Interviewer: The target is a chemoreceptor zinc-binding domain-containing protein from Candidatus Competibacteraceae.

Target sequence: MPQLINQFINAHLQWISKLTASIYGGQIPDRDTASVDNVCALGKWIHGEGNQLHGNVKGFAELREKHRQFHLAVGQVIDLVNANKVDEAKVEMASGKFRQISGEVVNLLSRLRNSIKGVDMAQ

Starting minibinder: NDDDAAIPDGAMLRFHNRLMDLFFGMLDRGREPSAREVRDMEANLSGLQLRLFREQLPQRTRIARRAQ

Co-folded model of the target and the binder:
């Protein structure tokens, strides 16, 4: 289980690289796919097996909600890039709502990872 | 095992914020992080965080894709 959540953390952090590339004139992710919470591996897990196995673990519901908010924030950054508002997109990434929500998701994944395995490790 | 160890409270959030600062705190300079800045970041990381950081390095992670 920790390795699976490590993969989710890695994939989440890769959004930073994807959006950075978009801001510097690289590929722009598809807005509709990037802005929903049920296409990525973490989203599929949250709405499927993860919910079935761990839906009652403290923090799981909060993770689901913050992950949903994260994908909305990704969509907002893409909207700014598509509108050629690159400076505003940079601000959102560096100090705006995207940064705050991204950090909360990573923090919640870290705490969930500890809760799922920490029950055995903390014992 | 580093990859299975419990993560201290707040450690991953602090790592995330340092990563964001590295990539987007430098945006006013109009460039990606330098090799020196990457090495300085790596010197302060170990275990899972070091491996996660290295996965975010865009040029090294994508070299195989461009070779195709």
């Amino acid at each position: 289980m920790p390795q699976l959540i490590n993969q989710f953390i890695n994939a989440h952090l890769q959004w930073i690289s994807k959006l950075t590339a978009s801001i510097y004139g690289g590929q722009i992710p598809d807005r509709d796919t990037a802005s929903v919470d049920n296409v990525c591996a973490l989203g599929k897990w949250i709405h499927g097996e993860g919910n079935q196995l761990h839906g009652n673990v403290k923090g799981f519901a909060e993770l689901r909600e913050k992950h949903r908010q994260f994908h909305l924030a990704v969509g907002q950054v893409i909207d700014l890039v598509n509108a050629n508002k690159v400076d505003e997109a940079k601000v959102e990434m560096a100090s705006g709502k995207f940064r705050q929500i991204s950090g909360e998701v990573v923090n919640l994944l870290s705490r969930l990872r500890n809760s799922i395995k920490g029950v055995d490790m903390a014992q | 095992n580093d990859d299975d160890a419990a993560i201290p409270d707040g450690a991953m959030l602090r790592f995330h914020n340092r990563l964001m600062d590295l990539f987007f705190g430098m945006l006013d300079r109009g460039r990606e992080p330098s090799a020196r800045e990457v090495r300085d970041m790596e010197a302060n990381l170990s275990g899972l965080q070091l491996r996660l950081f290295r996965e975010q390095l865009p040029q090294r992670t994508r070299i195989a894709r461009r070779a195709q």

All structures and binding effects here are computed, not measured.

The first step swaps E to Q at position 32 and L to A at 52. The binder's loop residue E32 has no stable contact, while L52, in helix 3, rests against target I9, N10 and L13. Does binding improve?

Designer: No, it is predicted to worsen. Q32 stays free, and A52 only grazes target N10 and L13, probably too short to fill leucine's space. The start remains the working design, which changes only when a step improves on it.

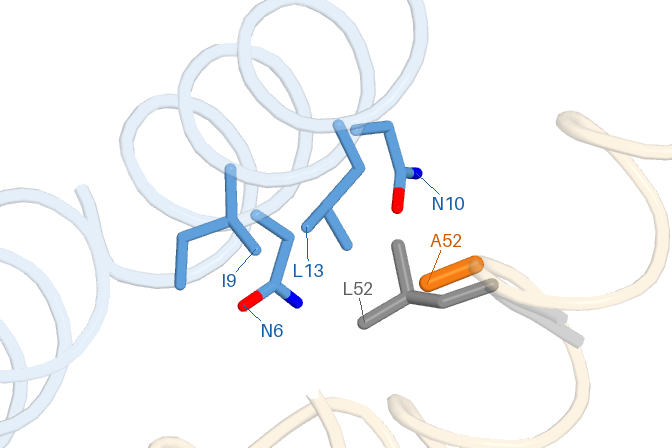
L to A at position 52, with the old side chain gray, the new one orange, and target N6, I9, N10 and L13 blue. Only one of the repeated predictions is pictured each time, with dashes for its possible hydrogen bonds; only those that persist from model to model count as bonds in the text.

Interviewer: Next come L to Q at position 52 and L to E at 27, where the helix 1 leucine meets target Y24 and K90. Is binding preserved, improved or reduced?

Designer: Reduced, in the prediction. Neither new residue holds a contact, and the binder shifts. Polar groups may be poor substitutes for leucine packing here.

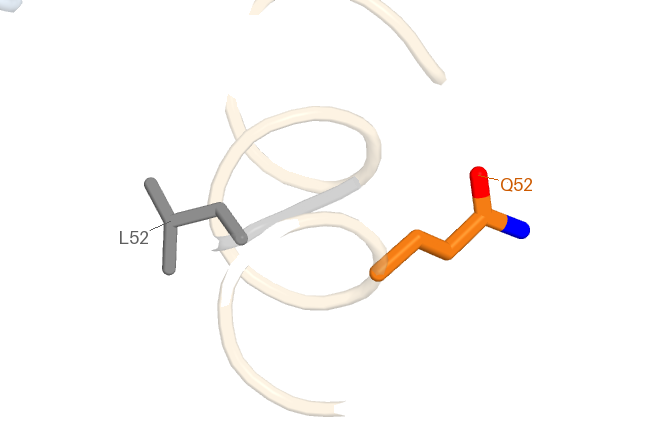
L to Q at position 52, with the old binder overlaid on the new pose.

Interviewer: What follows from D to G at both positions 3 and 21? The loop backbone at D3 hydrogen-bonds to target N6 and R113, and D21 in helix 1 forms a salt bridge with target R99.

Designer: Predicted binding is about unchanged. G3 keeps the backbone bonds, which need no side chain. The salt bridge goes, so it seems dispensable.

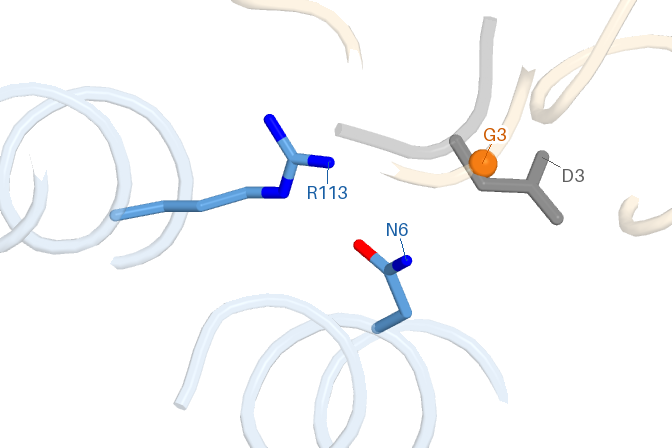
D to G at position 3, beside target N6 and R113.

Interviewer: Could D to R at position 21, opposite target R99, plus E to D at the free position 32, cost some grip?

Designer: Yes, the modelled grip loosens greatly. No reliable pose emerges, so repulsion between binder R21 and target R99 is only a guess.

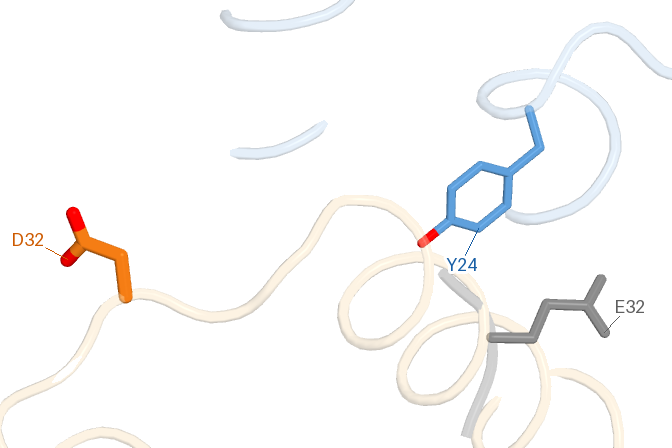
E to D at position 32 near target Y24, with the variant overlaid on the earlier pose.

Interviewer: Do D to W at position 9 and E to H at 55 help? Loop residue D9 pairs with target R111, and E55 in helix 3 touches target N10.

Designer: No, predicted binding is far worse. W9 lies against target N107 and R111, and H55 hydrogen-bonds to target Q14. The lost salt bridge may matter, though neither swap is isolated.

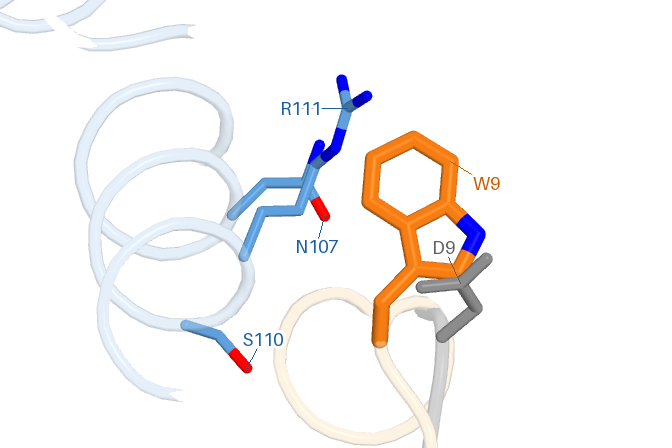
D to W at position 9, with target N107, S110 and R111.

Interviewer: In that loop, D4 hydrogen-bonds to target Q3 and G10 brushes target N107. Does binding hold, rise or fall with D to W at position 4 and G to L at 10?

Designer: It is predicted to fall. W4 reaches a patch including target V57, L108 and L112, while L10 finds no partner. The pose moves, and losing backbone bonds to target N6 and R113 may outweigh the new packing.

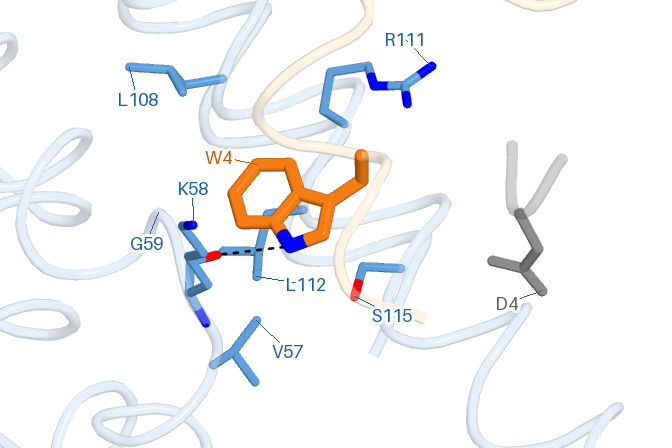
D to W at position 4 near target V57, L108 and L112, with the old binder overlaid on the new pose.

Interviewer: What comes of L to I at position 19 and L to R at 27? In helix 1, L19 grazes target L13, and L27 meets target Y24 and K90.

Designer: Little change in computed binding. I19 settles against target L13, R27 loses contact, and binder F24 gains target I23. The gains may offset the loss.

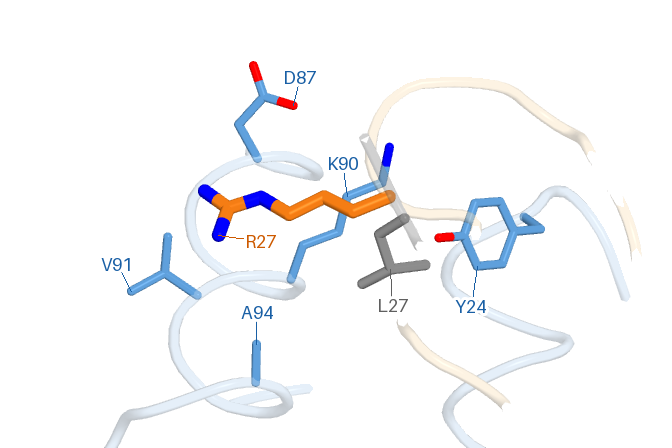
L to R at position 27, with target Y24, D87 and K90.

Interviewer: Could L to Y at position 13 and F to Y at 24 loosen the grip? These helix 1 residues touch target G103 and N107, and target M93 and A94, respectively.

Designer: No, the predicted grip stays much as before. Binder Y13 keeps both partners, while binder Y24 keeps only A94. The rings apparently preserve enough packing.

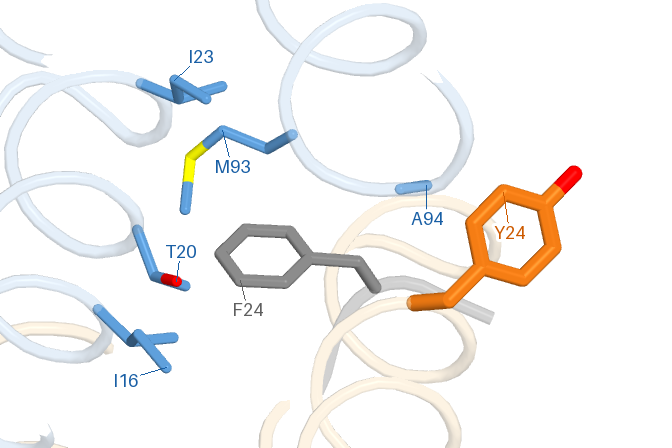
F to Y at position 24, with target T20, M93 and A94.

Interviewer: Do the loop swaps A to I at position 6 and I to L at 7 strengthen binding? A6 skims target R113 and N114. I7 touches target S110 and R113, and its backbone bonds to N114.

Designer: No, modelled binding is similar. I6 meets target N114 and K117, and L7 retains target R113 and the backbone bond, which may matter more than side-chain shape.

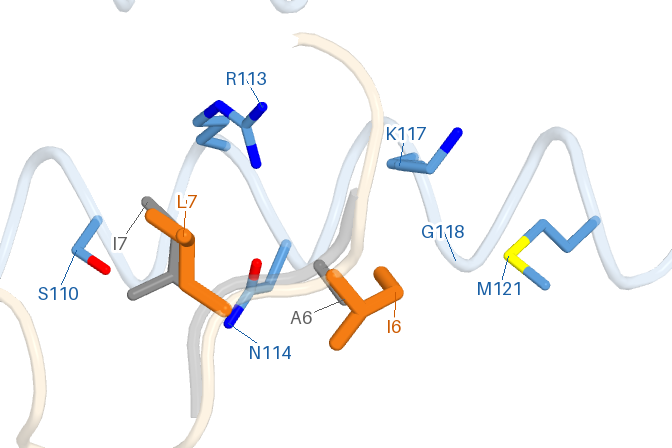
I to L at position 7 and A to I at 6, with target R113, N114 and K117.

Interviewer: Now H to F at position 16 and Q to L at 56. H16 in helix 1 hydrogen-bonds to target S102 and G103. Q56 in helix 3 bonds to target N10 and touches L13 and Q14. Is binding preserved, improved or reduced?

Designer: Preserved, by prediction. F16 spreads onto target L13, I16 and R99, and L56 keeps glutamine's packing partners. Nonpolar contact plausibly compensates for the lost hydrogen bonds.

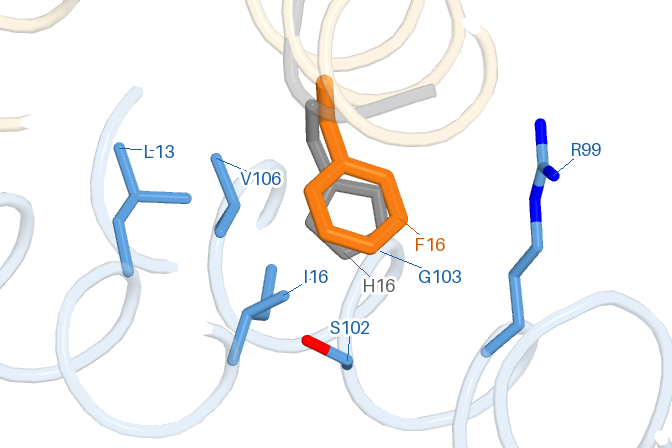
H to F at position 16, with target L13, I16, S102 and V106.

Interviewer: What is the effect of E to R at position 55 and Q to M at 56, where both old residues contact target N10?

Designer: Predicted binding becomes stronger, and both swaps enter the working design. R55 and M56 make backbone hydrogen bonds to target Q14 and S17, respectively, and M56 nestles against target L13 and I16. Flexible, nonpolar methionine may suit that patch, but the credit belongs to the pair.

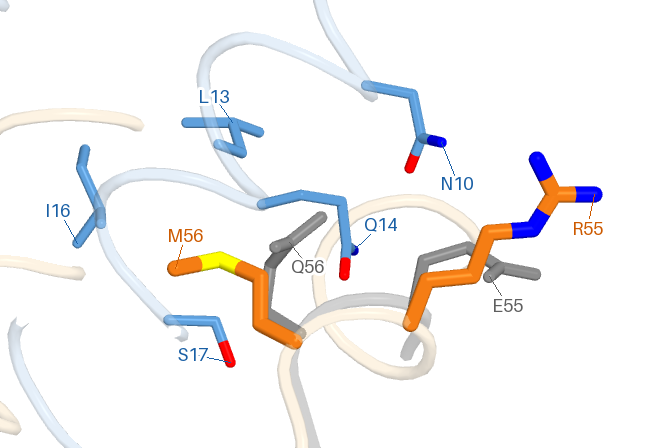
Q to M at position 56 and E to R at 55, with target L13, Q14, I16 and S17.

Interviewer: Could N to D at position 17 and F to Y at 24 cost grip? N17 in helix 1 touches target R99, and F24 now sits among target T20, I23, Y24, K90, M93 and A94.

Designer: Yes, the computed grip loosens. D17 gains a salt bridge to target R99, but the tyrosine keeps only target A94. Its hydroxyl may fit poorly in this arrangement.

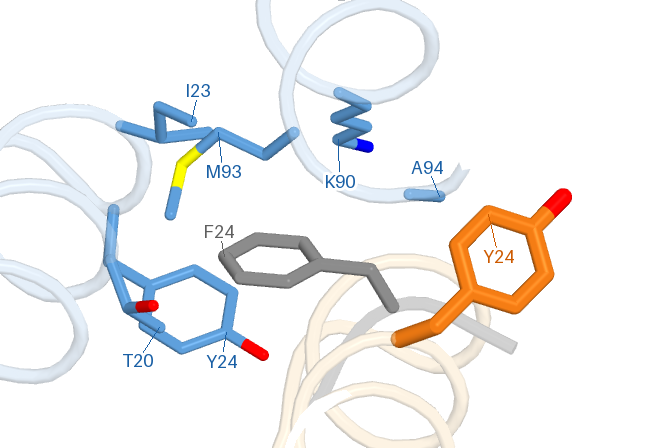
F to Y at position 24, with target I23, Y24, M93 and A94.

Interviewer: Does F to Y at position 24 help alongside L to G at 13, where leucine touches target G103 and N107?

Designer: No, predicted binding drops. G13 makes only a backbone bond to target N107. The tyrosine bonds to target M93's backbone and touches M93, A94 and R99. Glycine may cost both packing and helix stability.

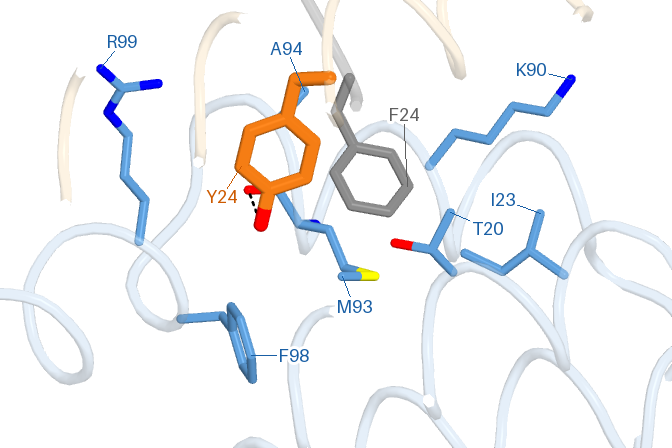
F to Y at position 24, with target M93, A94 and R99.

Interviewer: Next are D to E at position 4 and I to S at 7. Their backbones currently bond to target K117 and N114, and I7 leans on target R113. Does binding hold, rise or fall?

Designer: It is expected to fall. E4 forms a salt bridge with target R111, but S7 disengages and neighbouring backbone bonds disappear. A nonpolar residue at 7 probably helps seat the loop.

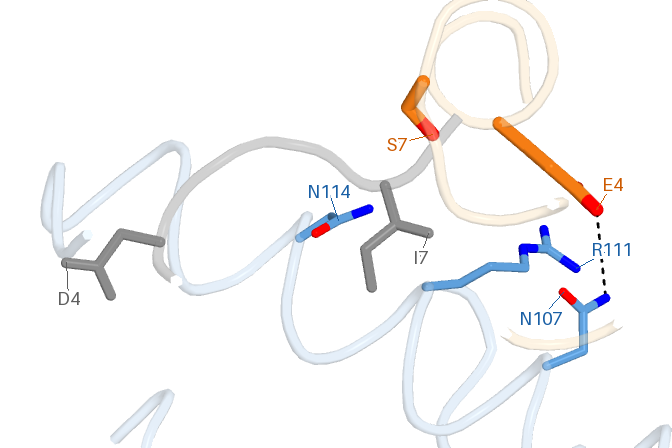
D to E at position 4 and I to S at 7 near target N107, R111 and N114, with the old binder overlaid on the new pose.

Interviewer: What follows from D to A at position 4 and R to K at 55, whose backbones bond to target K117 and Q14?

Designer: Essentially no change in predicted binding. A4 only skims target P2 and R113, suggesting aspartate is unnecessary. K55 preserves both charge and backbone bond.

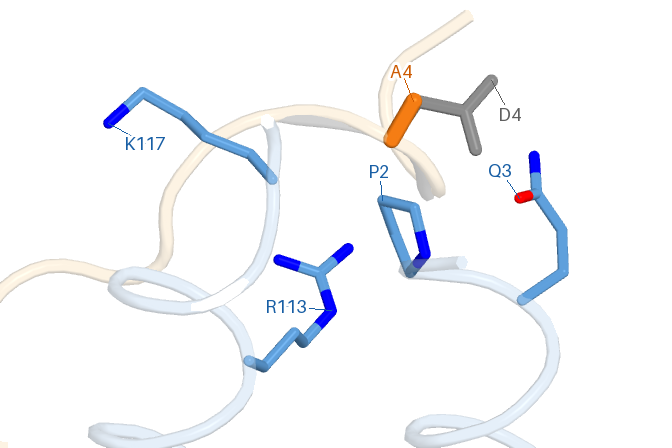
D to A at position 4, with target P2, Q3, R113 and K117.

Interviewer: Could the loop swaps A to E at position 5 and R to E at 31 weaken the grip? A5's backbone bonds to target R113, and R31 brushes target Y24.

Designer: Yes, the modelled grip weakens. E5 keeps the bond, E31 has no lasting partner, and helix 1 contacts rearrange. The contacts offer no clear explanation.

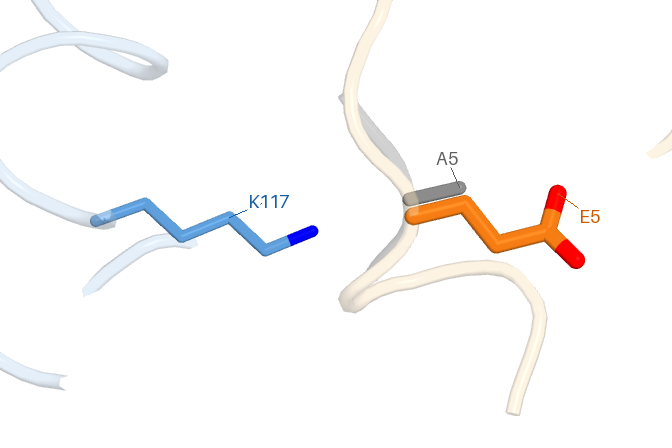
A to E at position 5, near target K117.

Interviewer: Do E to D at position 32 and M to L at 56 improve binding? E32 now touches target T20 and Y24, and M56 meets target L13, I16 and S17.

Designer: No, it is predicted to worsen. D32 loses contact, and L56 touches target L13 and Q14, missing I16 and S17. Both replacements may lack reach.

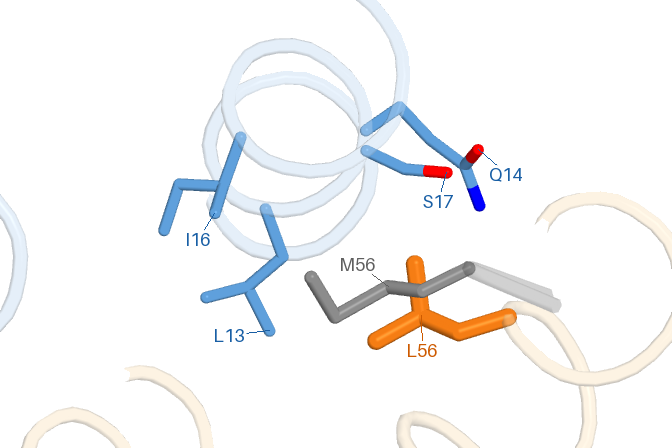
M to L at position 56, with target L13, Q14, I16 and S17.

Interviewer: Take F to Y at position 24, in the patch around target M93, with R to F at 60, a helix 3 site without a stable contact. Is binding preserved, improved or reduced?

Designer: Greatly improved, in the prediction, and both swaps are kept. F60 covers target I16, S17 and T20. Binder Y24 hydrogen-bonds to target T20, and binder Q59 to target Q14 and S17. The added ring plausibly fills unused surface. Tyrosine accompanies no gain in its other pairings, but no step isolates F60.

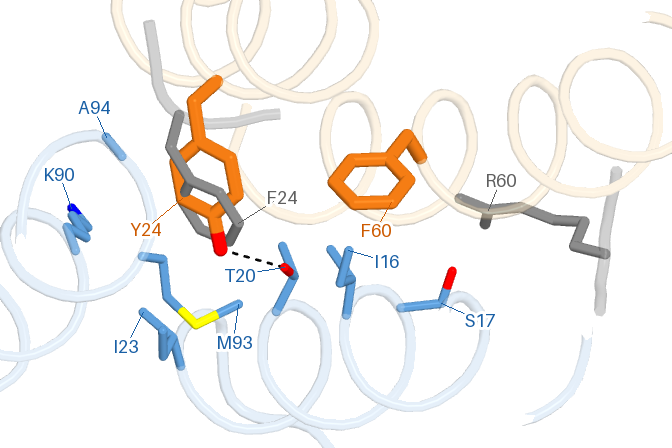
F to Y at position 24 and R to F at 60, with target I16, S17, T20 and M93.

Interviewer: What comes of A to E at position 6 and L to F at 48? Loop residue A6 grazes target N114, and L48 in helix 3 touches target N6.

Designer: Computed binding stays about level, so neither is kept. E6 rests on target N114 and F48 adds target I9, perhaps offset by packing lost at binder R55 and M56.

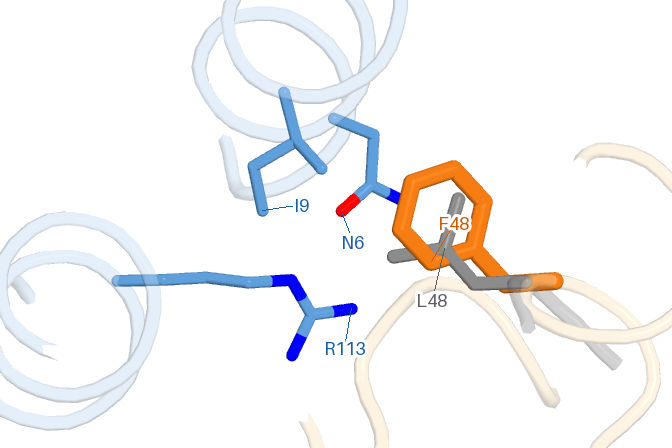
L to F at position 48, with target N6, I9 and R113.

Interviewer: Which design is best overall?

Designer: The one carrying Y24, R55, M56 and F60. Its modelled interface is confident, and it is predicted to bind far better than the start: NDDDAAIPDGAMLRFHNRLMDLFYGMLDRGREPSAREVRDMEANLSGLQLRLFRRMLPQFTRIARRAQ

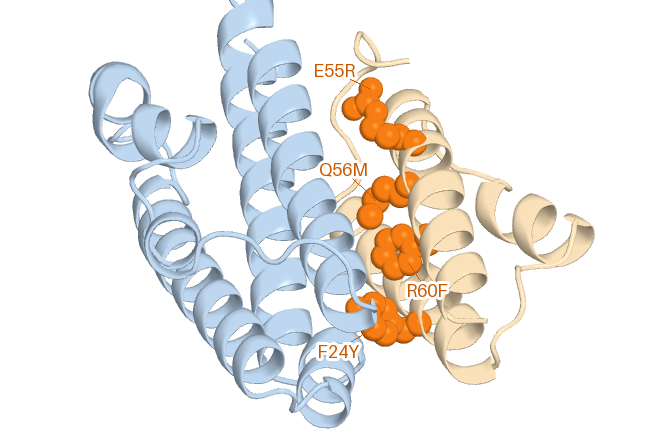
The final complex, with the target pale blue, the binder pale orange and side chains that differ from the start as orange spheres.

Interviewer: What does this target want from a binder?

Designer: The predictions favor nonpolar coverage of target L13, I16 and T20, supplied by binder L52, M56 and F60, with hydrogen bonds from R55 and Q59 alongside. On binder helix 1, they favor bulk at 13, a ring at 16, M20 against target I16 and M93, and an aromatic at 24, with tyrosine faring well beside F60. In the binder's first loop, they favor a nonpolar residue at 7, backbone bonds to the target, and an acid at 9 facing target R111.

They disfavor small or polar residues at binder position 52, serine at 7, tryptophan at 4 or 9, glycine at 13 and arginine at 21. Because the swaps come in pairs, each of these preferences remains an inference.